# Redesigning a helical minibinder against acylphosphatase

Target, an acylphosphatase from the PVC group: MKGHSKQHIRCIFHGRVQGVGFRYTTLHVAGRYDVAGHVRNMPDGTVELVAEGAPGEIEKFIAEVEKRMERYISHKTVERSNQIAGLEGFDIAF

Starting binder, 73 residues: QNEKEERKKQLKRAEQNLRNSKKIQKKLRKRLKRVKKSGENSEEYEKIQQDLIQLAKLQAEIEQRIQRLRAAL

In silico complex, binder last:
């Protein structure tokens, strides 16, 4: 990871995104990319995805998640930050 | 050589993903046991059962990926 700029991203996915395997699909996809973070069902019916890593890795990761879950996603909102929390590994949060 | 190093990184990540999924599975099984004993929330019981089914399917996919990565090394 030396010499690479890291980014922190928070996505909120909207639609019929809970109860359809979204979190577990995201966990599987995260194992293909060098990203850290978590995915969580939110009380309002949305899914929160937080990821840290190189911007290119994050973009590929999110694109694959969106492709696999596209029939359930109506839209997403994205918040990017240079403030790195130092997340390690990728997990499902409850 | 760079391809081999990349495959080793991918293998390490996939193995970590499988370990994480096993930790999640243990947590879900404990929650299922508690919900079953209480008897109060059949909706939660069914949701946890579906989560466990989806997790098992994804674990099988992760295991297949690990086998393919190991065979390529």
């Amino acid at each position: 990871m030396k010499g690479h700029s890291k980014q922190h991203i928070r996505c909120i996915f909207h639609g019929r995104v809970q109860g359809v395997g979204f979190r577990y699909t995201t966990l599987h996809v995260a194992g293909r990319y060098d990203v850290a973070g978590h995915v969580r069902n939110m009380p309002d019916g949305t899914v929160e995805l937080v990821a840290e890593g190189a911007p290119g890795e994050i973009e590929k990761f999110i694109a694959e998640v969106e492709k696999r879950m596209e029939r359930y996603i109506s839209h997403k909102t994205v918040e990017r930050s240079n403030q790195i929390a130092g997340l390690e590994g990728f997990d499902i949060a409850f | 050589q760079n391809e081999k190093e990349e495959r080793k990184k991918q293998l390490k990540r996939a193995e970590q993903n499988l370990r994480n999924s096993k930790k999640i599975q243990k947590k879900l099984r404990k929650r299922l046991k508690r919900v079953k004993k209480s008897g109060e929330n059949s909706e939660e019981y069914e949701k946890i059962q579906q989560d466990l089914i989806q997790l098992a399917k994804l674990q099988a996919e992760i295991e297949q990926r690990i086998q393919r990565l190991r065979a390529a090394l």

The target site included a helical stretch from Tyr24 to Arg32, flanking loops carrying Gly19, Gly21, Tyr33 and Asp34, helical Arg68, and the segment Gly89 to Ile92. No experiments stand behind these structures or binding outcomes; all are predictions.

The starting binder had two helices and no reliably modelled position on the target. Each trial made substitutions in the parent, the best design so far, and was compared with it.

## Trial 1: R65Y

In the R65Y variant, predicted recognition of the target was unchanged. Tyrosine removed a positive charge from binder helix 2, but neither version could be placed reliably, leaving no contacts to interpret. The starting design remained the parent.

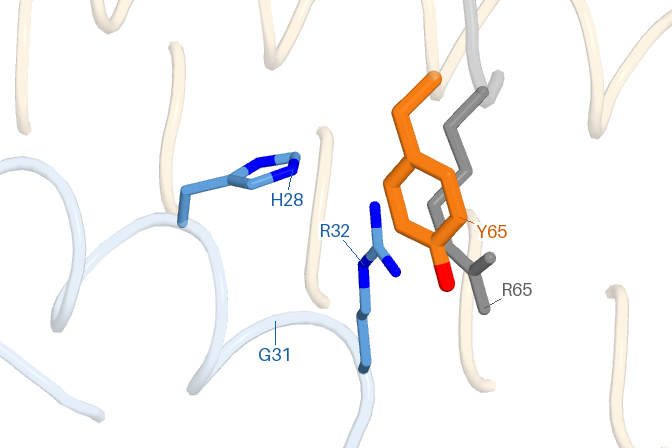
R65Y near target His28, Gly31 and Arg32, with the old side chain gray, the new one orange and target residues blue. Dashes in these pictures mark polar contacts in a single prediction; the description keeps to bonds found in a majority of the models.

## Trial 2: Q16R/L58D/I62D

My read on Q16R/L58D/I62D was a probable gain in predicted affinity. A defined complex emerged, with binder Asp58 resting against target His28 and binder Asp62 hydrogen-bonding to it. Binder Arg16 made no consistent contact. Histidine can donate a hydrogen bond to a carboxylate, which may have anchored helix 2, although no substitution was tested alone. This became the parent.

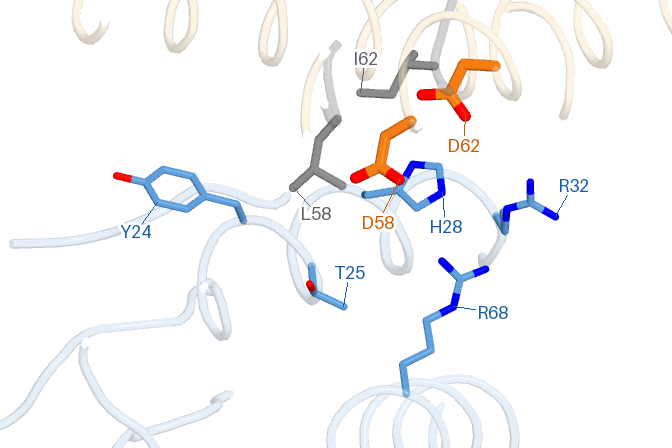
L58D/I62D with target Tyr24, His28, Arg32 and Arg68.

## Trial 3: R13K/E61Q

With R13K/E61Q present, the binder's hold was predicted to loosen. Binder Arg13 had lain against target Gly31, Tyr33 and Asp34, hydrogen-bonding to the Tyr33 backbone. Binder Glu61 had hydrogen-bonded to target His28 and formed a salt bridge with target Arg32. The variant lacked a dependable placement and was dropped. Both substitutions looked conservative, but lysine lacks arginine's broad guanidinium group, and glutamine cannot form a salt bridge.

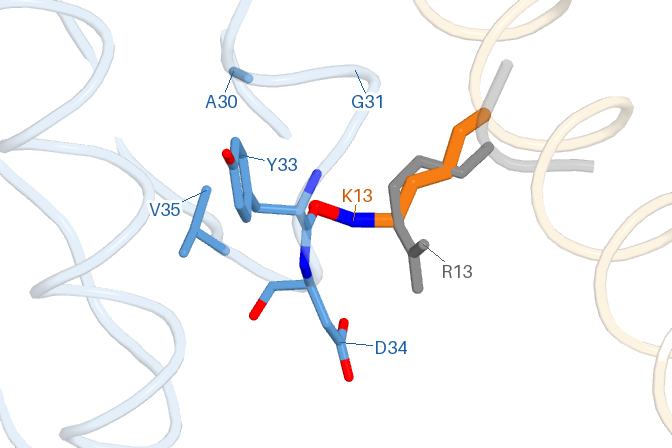
R13K with target Gly31, Tyr33 and Asp34.

## Trial 4: R13Y/I24N/D58Y

R13Y/I24N/D58Y seemed not to matter for predicted binding, although the binder shifted. Its Tyr13 kept arginine's packing partners without the hydrogen bond. Its Asn24 traded packing against target Tyr24 and Ile92 for a hydrogen bond to the Ile92 backbone, while its Tyr58 met target Leu27 and His28. Elsewhere, binder Arg16 gained contacts as Asn17 and Asp51 lost theirs. Gains and losses may have cancelled, and the parent stayed.

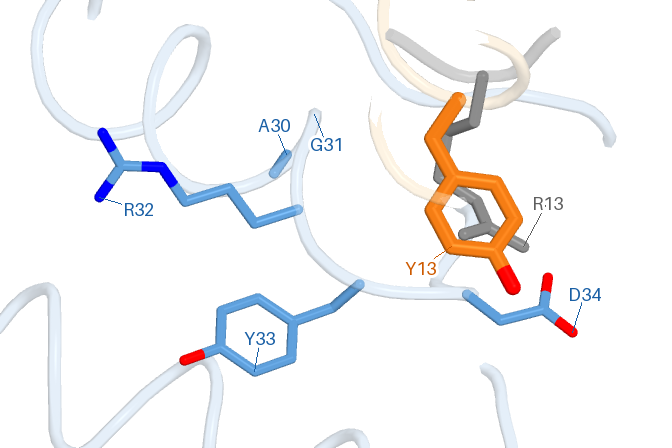
R13Y beside target residues Ala30 to Asp34.

## Trial 5: I24S/K47E/D51N

In the I24S/K47E/D51N variant, predicted recognition was poorer. Binder Ile24 and Asp51 had both touched target Tyr24, whereas binder Lys47 had no regular partner. Disturbed packing around that ring was a plausible cause, but no trustworthy complex remained to inspect. The parent was kept.

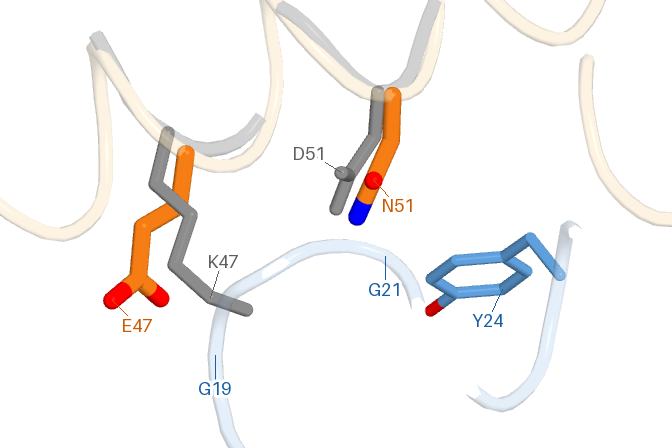
D51N/K47E overlaid on the parent's pose, with target Gly19, Gly21 and Tyr24.

## Trial 6: K26A/R65Y

I read K26A/R65Y as a probable loss in computed affinity. Binder Lys26 had made no lasting contact, and binder Arg65 had leaned against target Arg32 despite their like charges. Removing that repulsion might have been expected to help, so the contacts did not explain the result. The variant could not be placed reliably and was discarded.

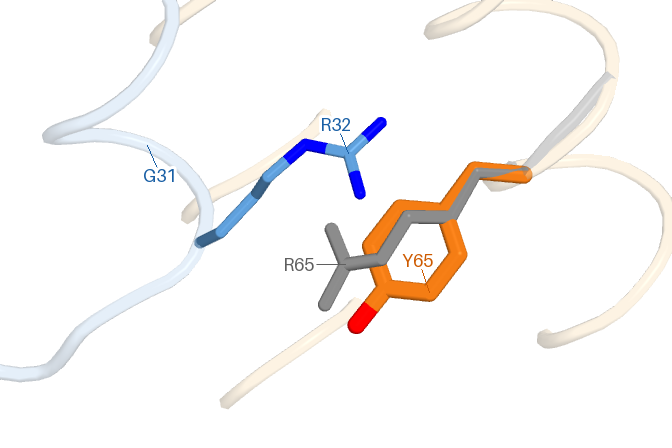
R65Y overlaid on the parent's pose, with target Gly31 and Arg32.

## Trial 7: D51S

Once D51S was present, the modelled hold loosened. Binder Asp51 had packed against target Tyr24, and this substitution alone left the binding position uncertain. Serine may have been too short to support the ring, or the lost charge may have mattered. Aspartate stayed.

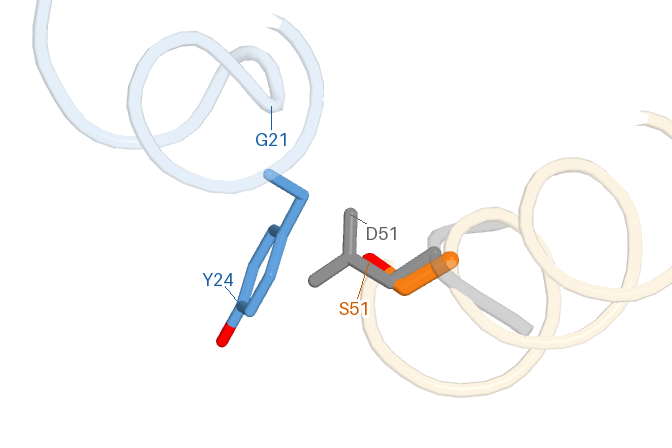
D51S overlaid on the parent's pose, with target Gly21 and Tyr24.

## Trial 8: E61Y

E61Y seemed to hurt predicted binding. Binder Glu61 had engaged target His28 and Arg32 together, and with tyrosine no convincing complex formed. A bulky neutral ring probably could not replace a carboxylate suited to both partners, an inference consistent with trial 3. Glutamate stayed.

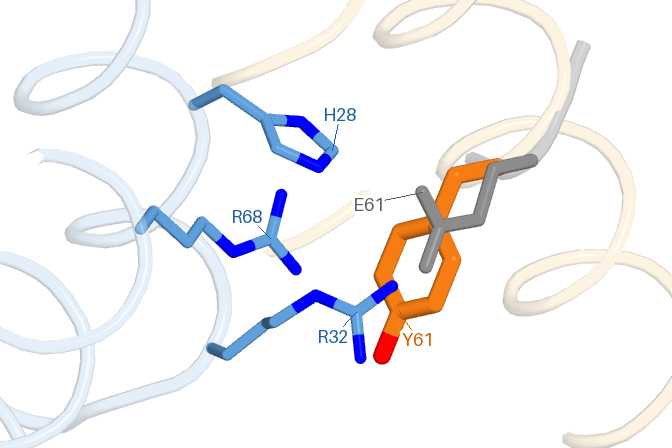
E61Y overlaid on the parent's pose, with target His28, Arg32 and Arg68.

## Trial 9: R13W/I24M/K47E

The R13W/I24M/K47E variant showed poorer predicted recognition. Tryptophan replaced the arginine that had bonded to the target Tyr33 backbone, and flexible methionine replaced the branched isoleucine against target Tyr24 and Ile92. K47E reversed a charge that had no steady partner. Without a reliable placement, the effects could not be separated, and the parent stood.

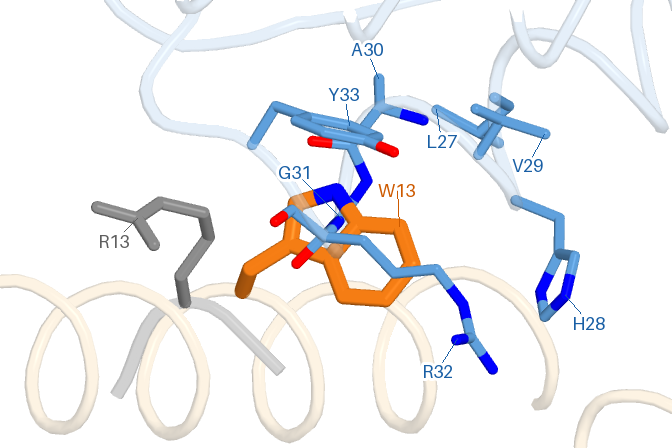
R13W overlaid on the parent's pose, with target Leu27 to Tyr33.

## Trial 10: R13F/L28I

My reading of R13F/L28I was that predicted affinity probably fell. Phenylalanine could not donate arginine's hydrogen bond to target Tyr33, and isoleucine reshaped a side chain that had touched target Tyr24. Either might have contributed to the loss of a defined complex. Neither was kept.

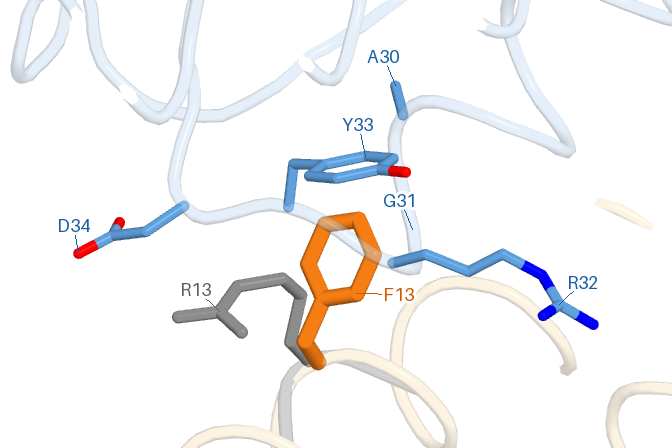
R13F overlaid on the parent's pose, with target Ala30 to Asp34.

## Trial 11: L28K

With L28K in place, the binder's hold was expected to loosen. Binder Leu28 had rested on target Tyr24, and the variant found no clear position. This parent may have depended on that nonpolar contact, so a charged replacement was costly here. The parent was unchanged.

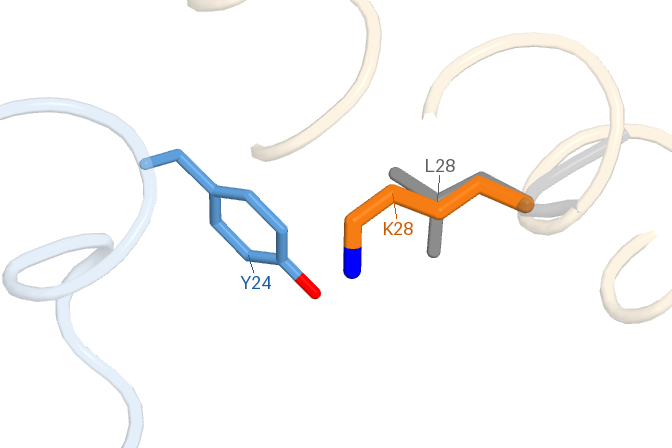
L28K overlaid on the parent's pose, with target Tyr24.

## Trial 12: Q54L

Q54L appeared to help predicted binding. Binder Gln54 had lacked a steady contact, whereas Leu54 settled against target Gly21. Glycine leaves its backbone accessible, and a nonpolar side chain probably covered it more favorably than a water-loving amide. This variant became the parent.

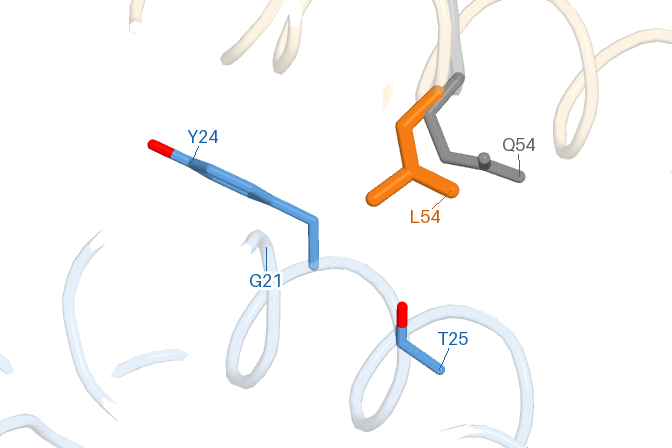
Q54L with target Gly21, Tyr24 and Thr25.

## Trial 13: N20I/L28K/D58L

In the N20I/L28K/D58L variant, predicted recognition was far better. Binder position 20 exchanged a hydrogen bond to target Asp91 for packing against target Leu27. Binder Lys28 kept the packing against target Tyr24 and added a hydrogen bond to it. The restored binder Leu58 covered target Tyr24 and His28, where aspartate had reached only His28.

Greater nonpolar burial plausibly contributed, though no substitution was isolated. Notice that L28K, unfavorable alone in trial 11, was accommodated among these different neighbors. All three entered the parent.

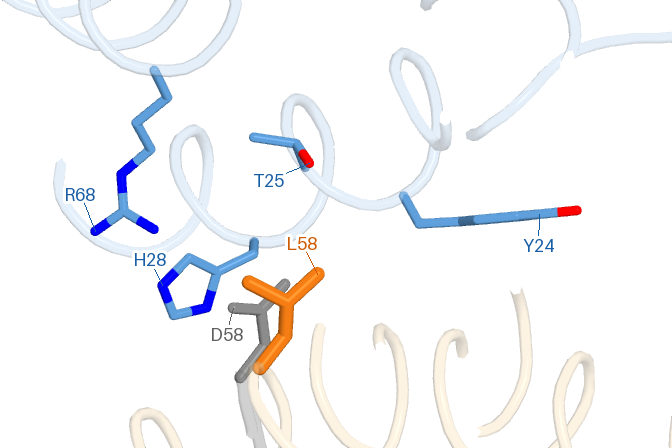
D58L with target Tyr24, Thr25, His28 and Arg68.

## Trial 14: R13A/R16K/K28S

I took R13A/R16K/K28S as a probable large loss in predicted affinity. By now, binder Arg13 and Arg16 had formed salt bridges with target Asp34 and Asp91, respectively, and hydrogen bonds to the target backbone at Tyr33 and Phe90. Binder Lys28 had engaged target Tyr24. Shortening all three probably undermined helix 1's attachment, and no credible complex remained. The parent stayed.

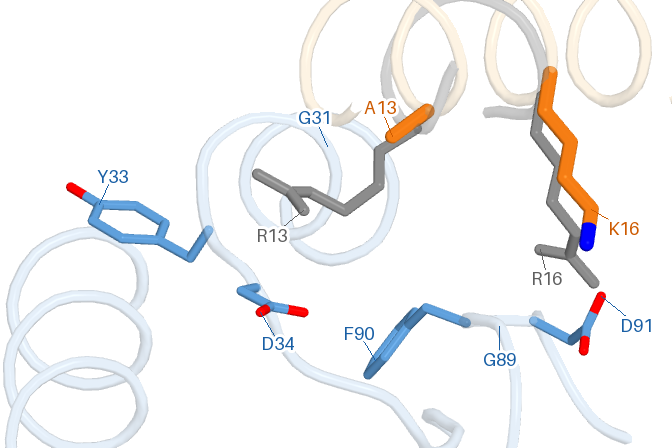
R13A/R16K overlaid on the parent's pose, with target Tyr33, Asp34, Phe90 and Asp91.

## Trial 15: N41L/K47Q

With N41L/K47Q present, the modelled hold stayed about the same. Binder loop position 41 had no steady partner either way, while binder Gln47 newly touched target Gly19 and hydrogen-bonded to its backbone. Such a bond may merely have replaced one to water. Neither substitution was carried forward.

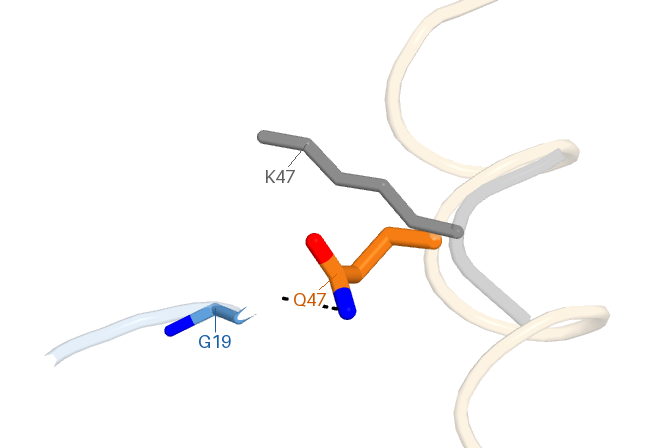
K47Q with target Gly19.

## Trial 16: L58D/R65Y/Q67A

L58D/R65Y/Q67A seemed to hurt predicted binding severely. The binder adopted a different pose, in which its Asp58 left target His28, lay against target Gly21, Arg23 and Tyr24, and formed a salt bridge with Arg23. Binder Tyr65 lost arginine's contacts with target Gly31 and Arg32, and position 67 remained uninvolved. Putting a charge back into the nonpolar patch was a plausible but unisolated cause. The parent was retained.

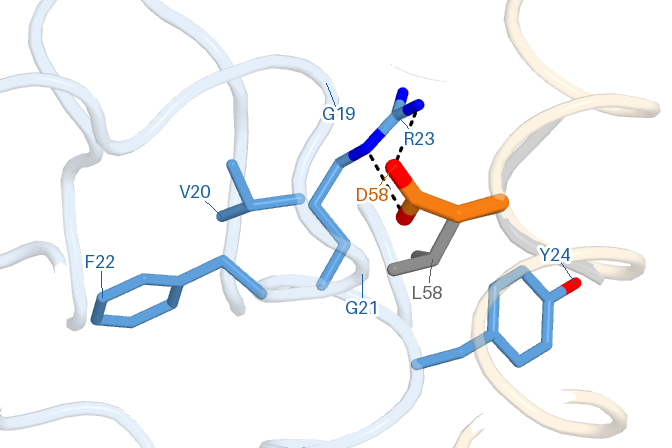
L58D with target Gly19 to Tyr24, the parent overlaid on the new pose.

## Trial 17: K4R/R65Y

For the K4R/R65Y variant, predicted recognition was better. Binder position 4 had no regular contact before or after. Binder Tyr65 gave up a hydrogen bond to target Gly31 but still packed against target Arg32, now without like-charge repulsion. Elsewhere, binder Ile24 gained contact with target Ile92, and binder Leu54 lost contact with target Tyr24.

Relieved repulsion may have helped, but only in a suitable context: R65Y had been neutral in trial 1 and part of losses in trials 6 and 16. Both substitutions entered the parent.

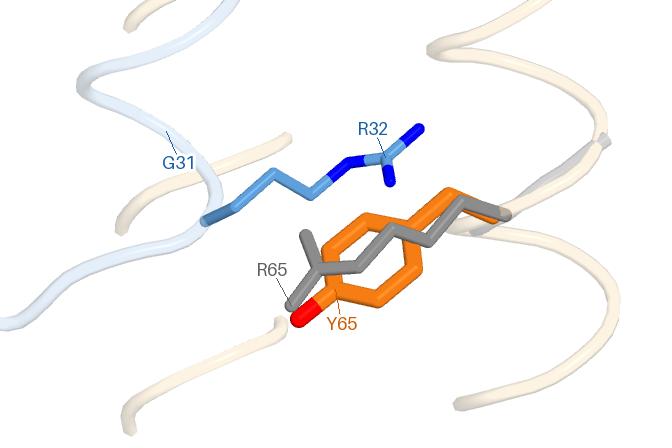
R65Y with target Gly31 and Arg32.

## Trial 18: R13I/D62E

My read on R13I/D62E was a probable steep drop in computed affinity. Binder Ile13 touched only target Gly31, giving up Tyr33 and Asp34, and binder Arg16 lost its packing against target Gly89. Binder Glu62 kept the hydrogen bond to target His28 and added a salt bridge to Arg32, while binder Lys9 paired with target Asp34. These additions apparently could not offset reduced coverage of the loop, although D62E may also have carried a cost. The parent stood.

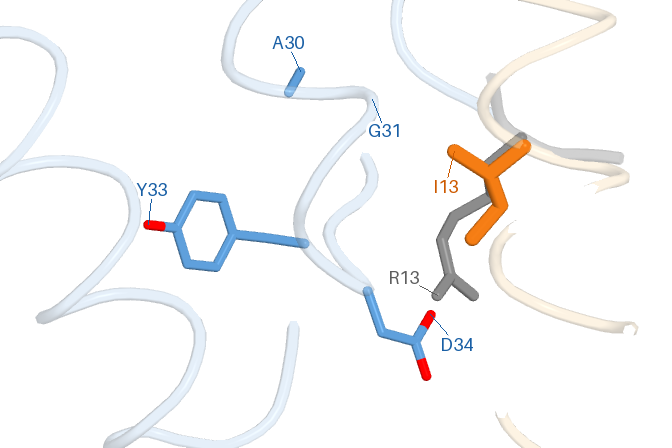
R13I with target Ala30, Gly31, Tyr33 and Asp34.

## Trial 19: N17F/I20T/L54I

With N17F/I20T/L54I in place, the predicted hold was essentially unchanged. Binder Phe17 lost a hydrogen bond to the target Leu27 backbone but spread across Leu27, Ala30, Gly31 and Phe90. Binder Thr20 only grazed target Leu27, and binder Ile54 still covered target Gly21. Binder Arg13 traded its contacts with target Asp34 for backbone hydrogen bonds to Ala30 and Val35, suggesting that this salt bridge was replaceable. The changes may have balanced, and the parent stayed.

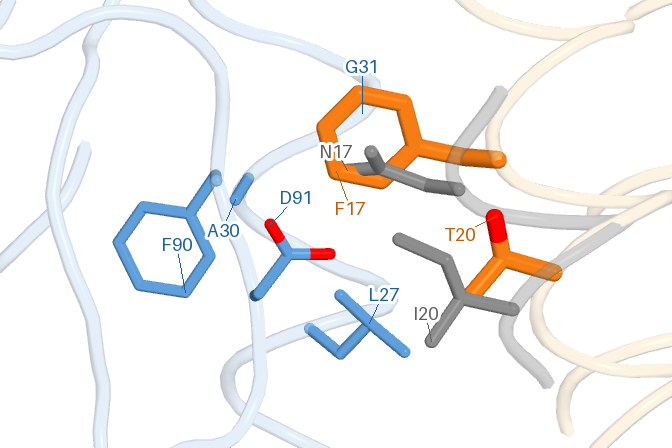
N17F/I20T with target Leu27, Ala30, Gly31 and Phe90.

## The final design and what the target wanted

The best design came from trial 17. It carried K4R/Q16R/N20I/L28K/Q54L/I62D/R65Y, had a confidently modelled interface, and was predicted to bind far better than the start.

Final binder: QNEREERKKQLKRAERNLRISKKIQKKKRKRLKRVKKSGENSEEYEKIQQDLILLAKLQAEDEQYIQRLRAAL

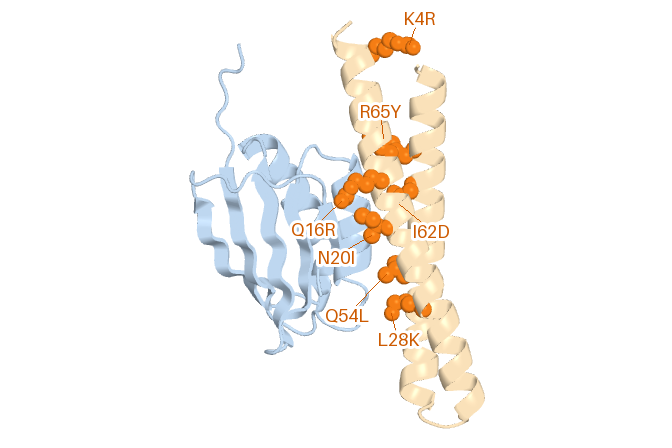
The final complex, with the target pale blue, the binder pale orange and side chains that differ from the start as orange spheres.

The predictions favored a nonpolar center. Binder Ile24, Leu55 and Leu58 surrounded target Tyr24, assisted by binder Lys28 and Asp51. Binder Ile20 covered target Leu27, and binder Leu54, the only improvement isolated by a single substitution, covered target Gly21.

Around that center, they favored complementary polar groups. Arginines at binder positions 13 and 16 reached target Asp34, Asp91 and nearby backbone, while binder Asn17 bonded to the target Leu27 backbone. Carboxylates at binder positions 61 and 62 engaged target His28, with Glu61 finally pairing with target Arg68. Once this interface was established, a neutral aromatic at binder position 65 appeared to suit target Arg32.

The predictions disfavored serine at binder position 51, tyrosine at 61, most combinations that replaced Arg13, and a combination that returned aspartate to 58 after the nonpolar center had formed. Extra salt bridges did not guarantee a predicted gain, and substitutions such as L28K and R65Y were worth retesting after their surroundings changed.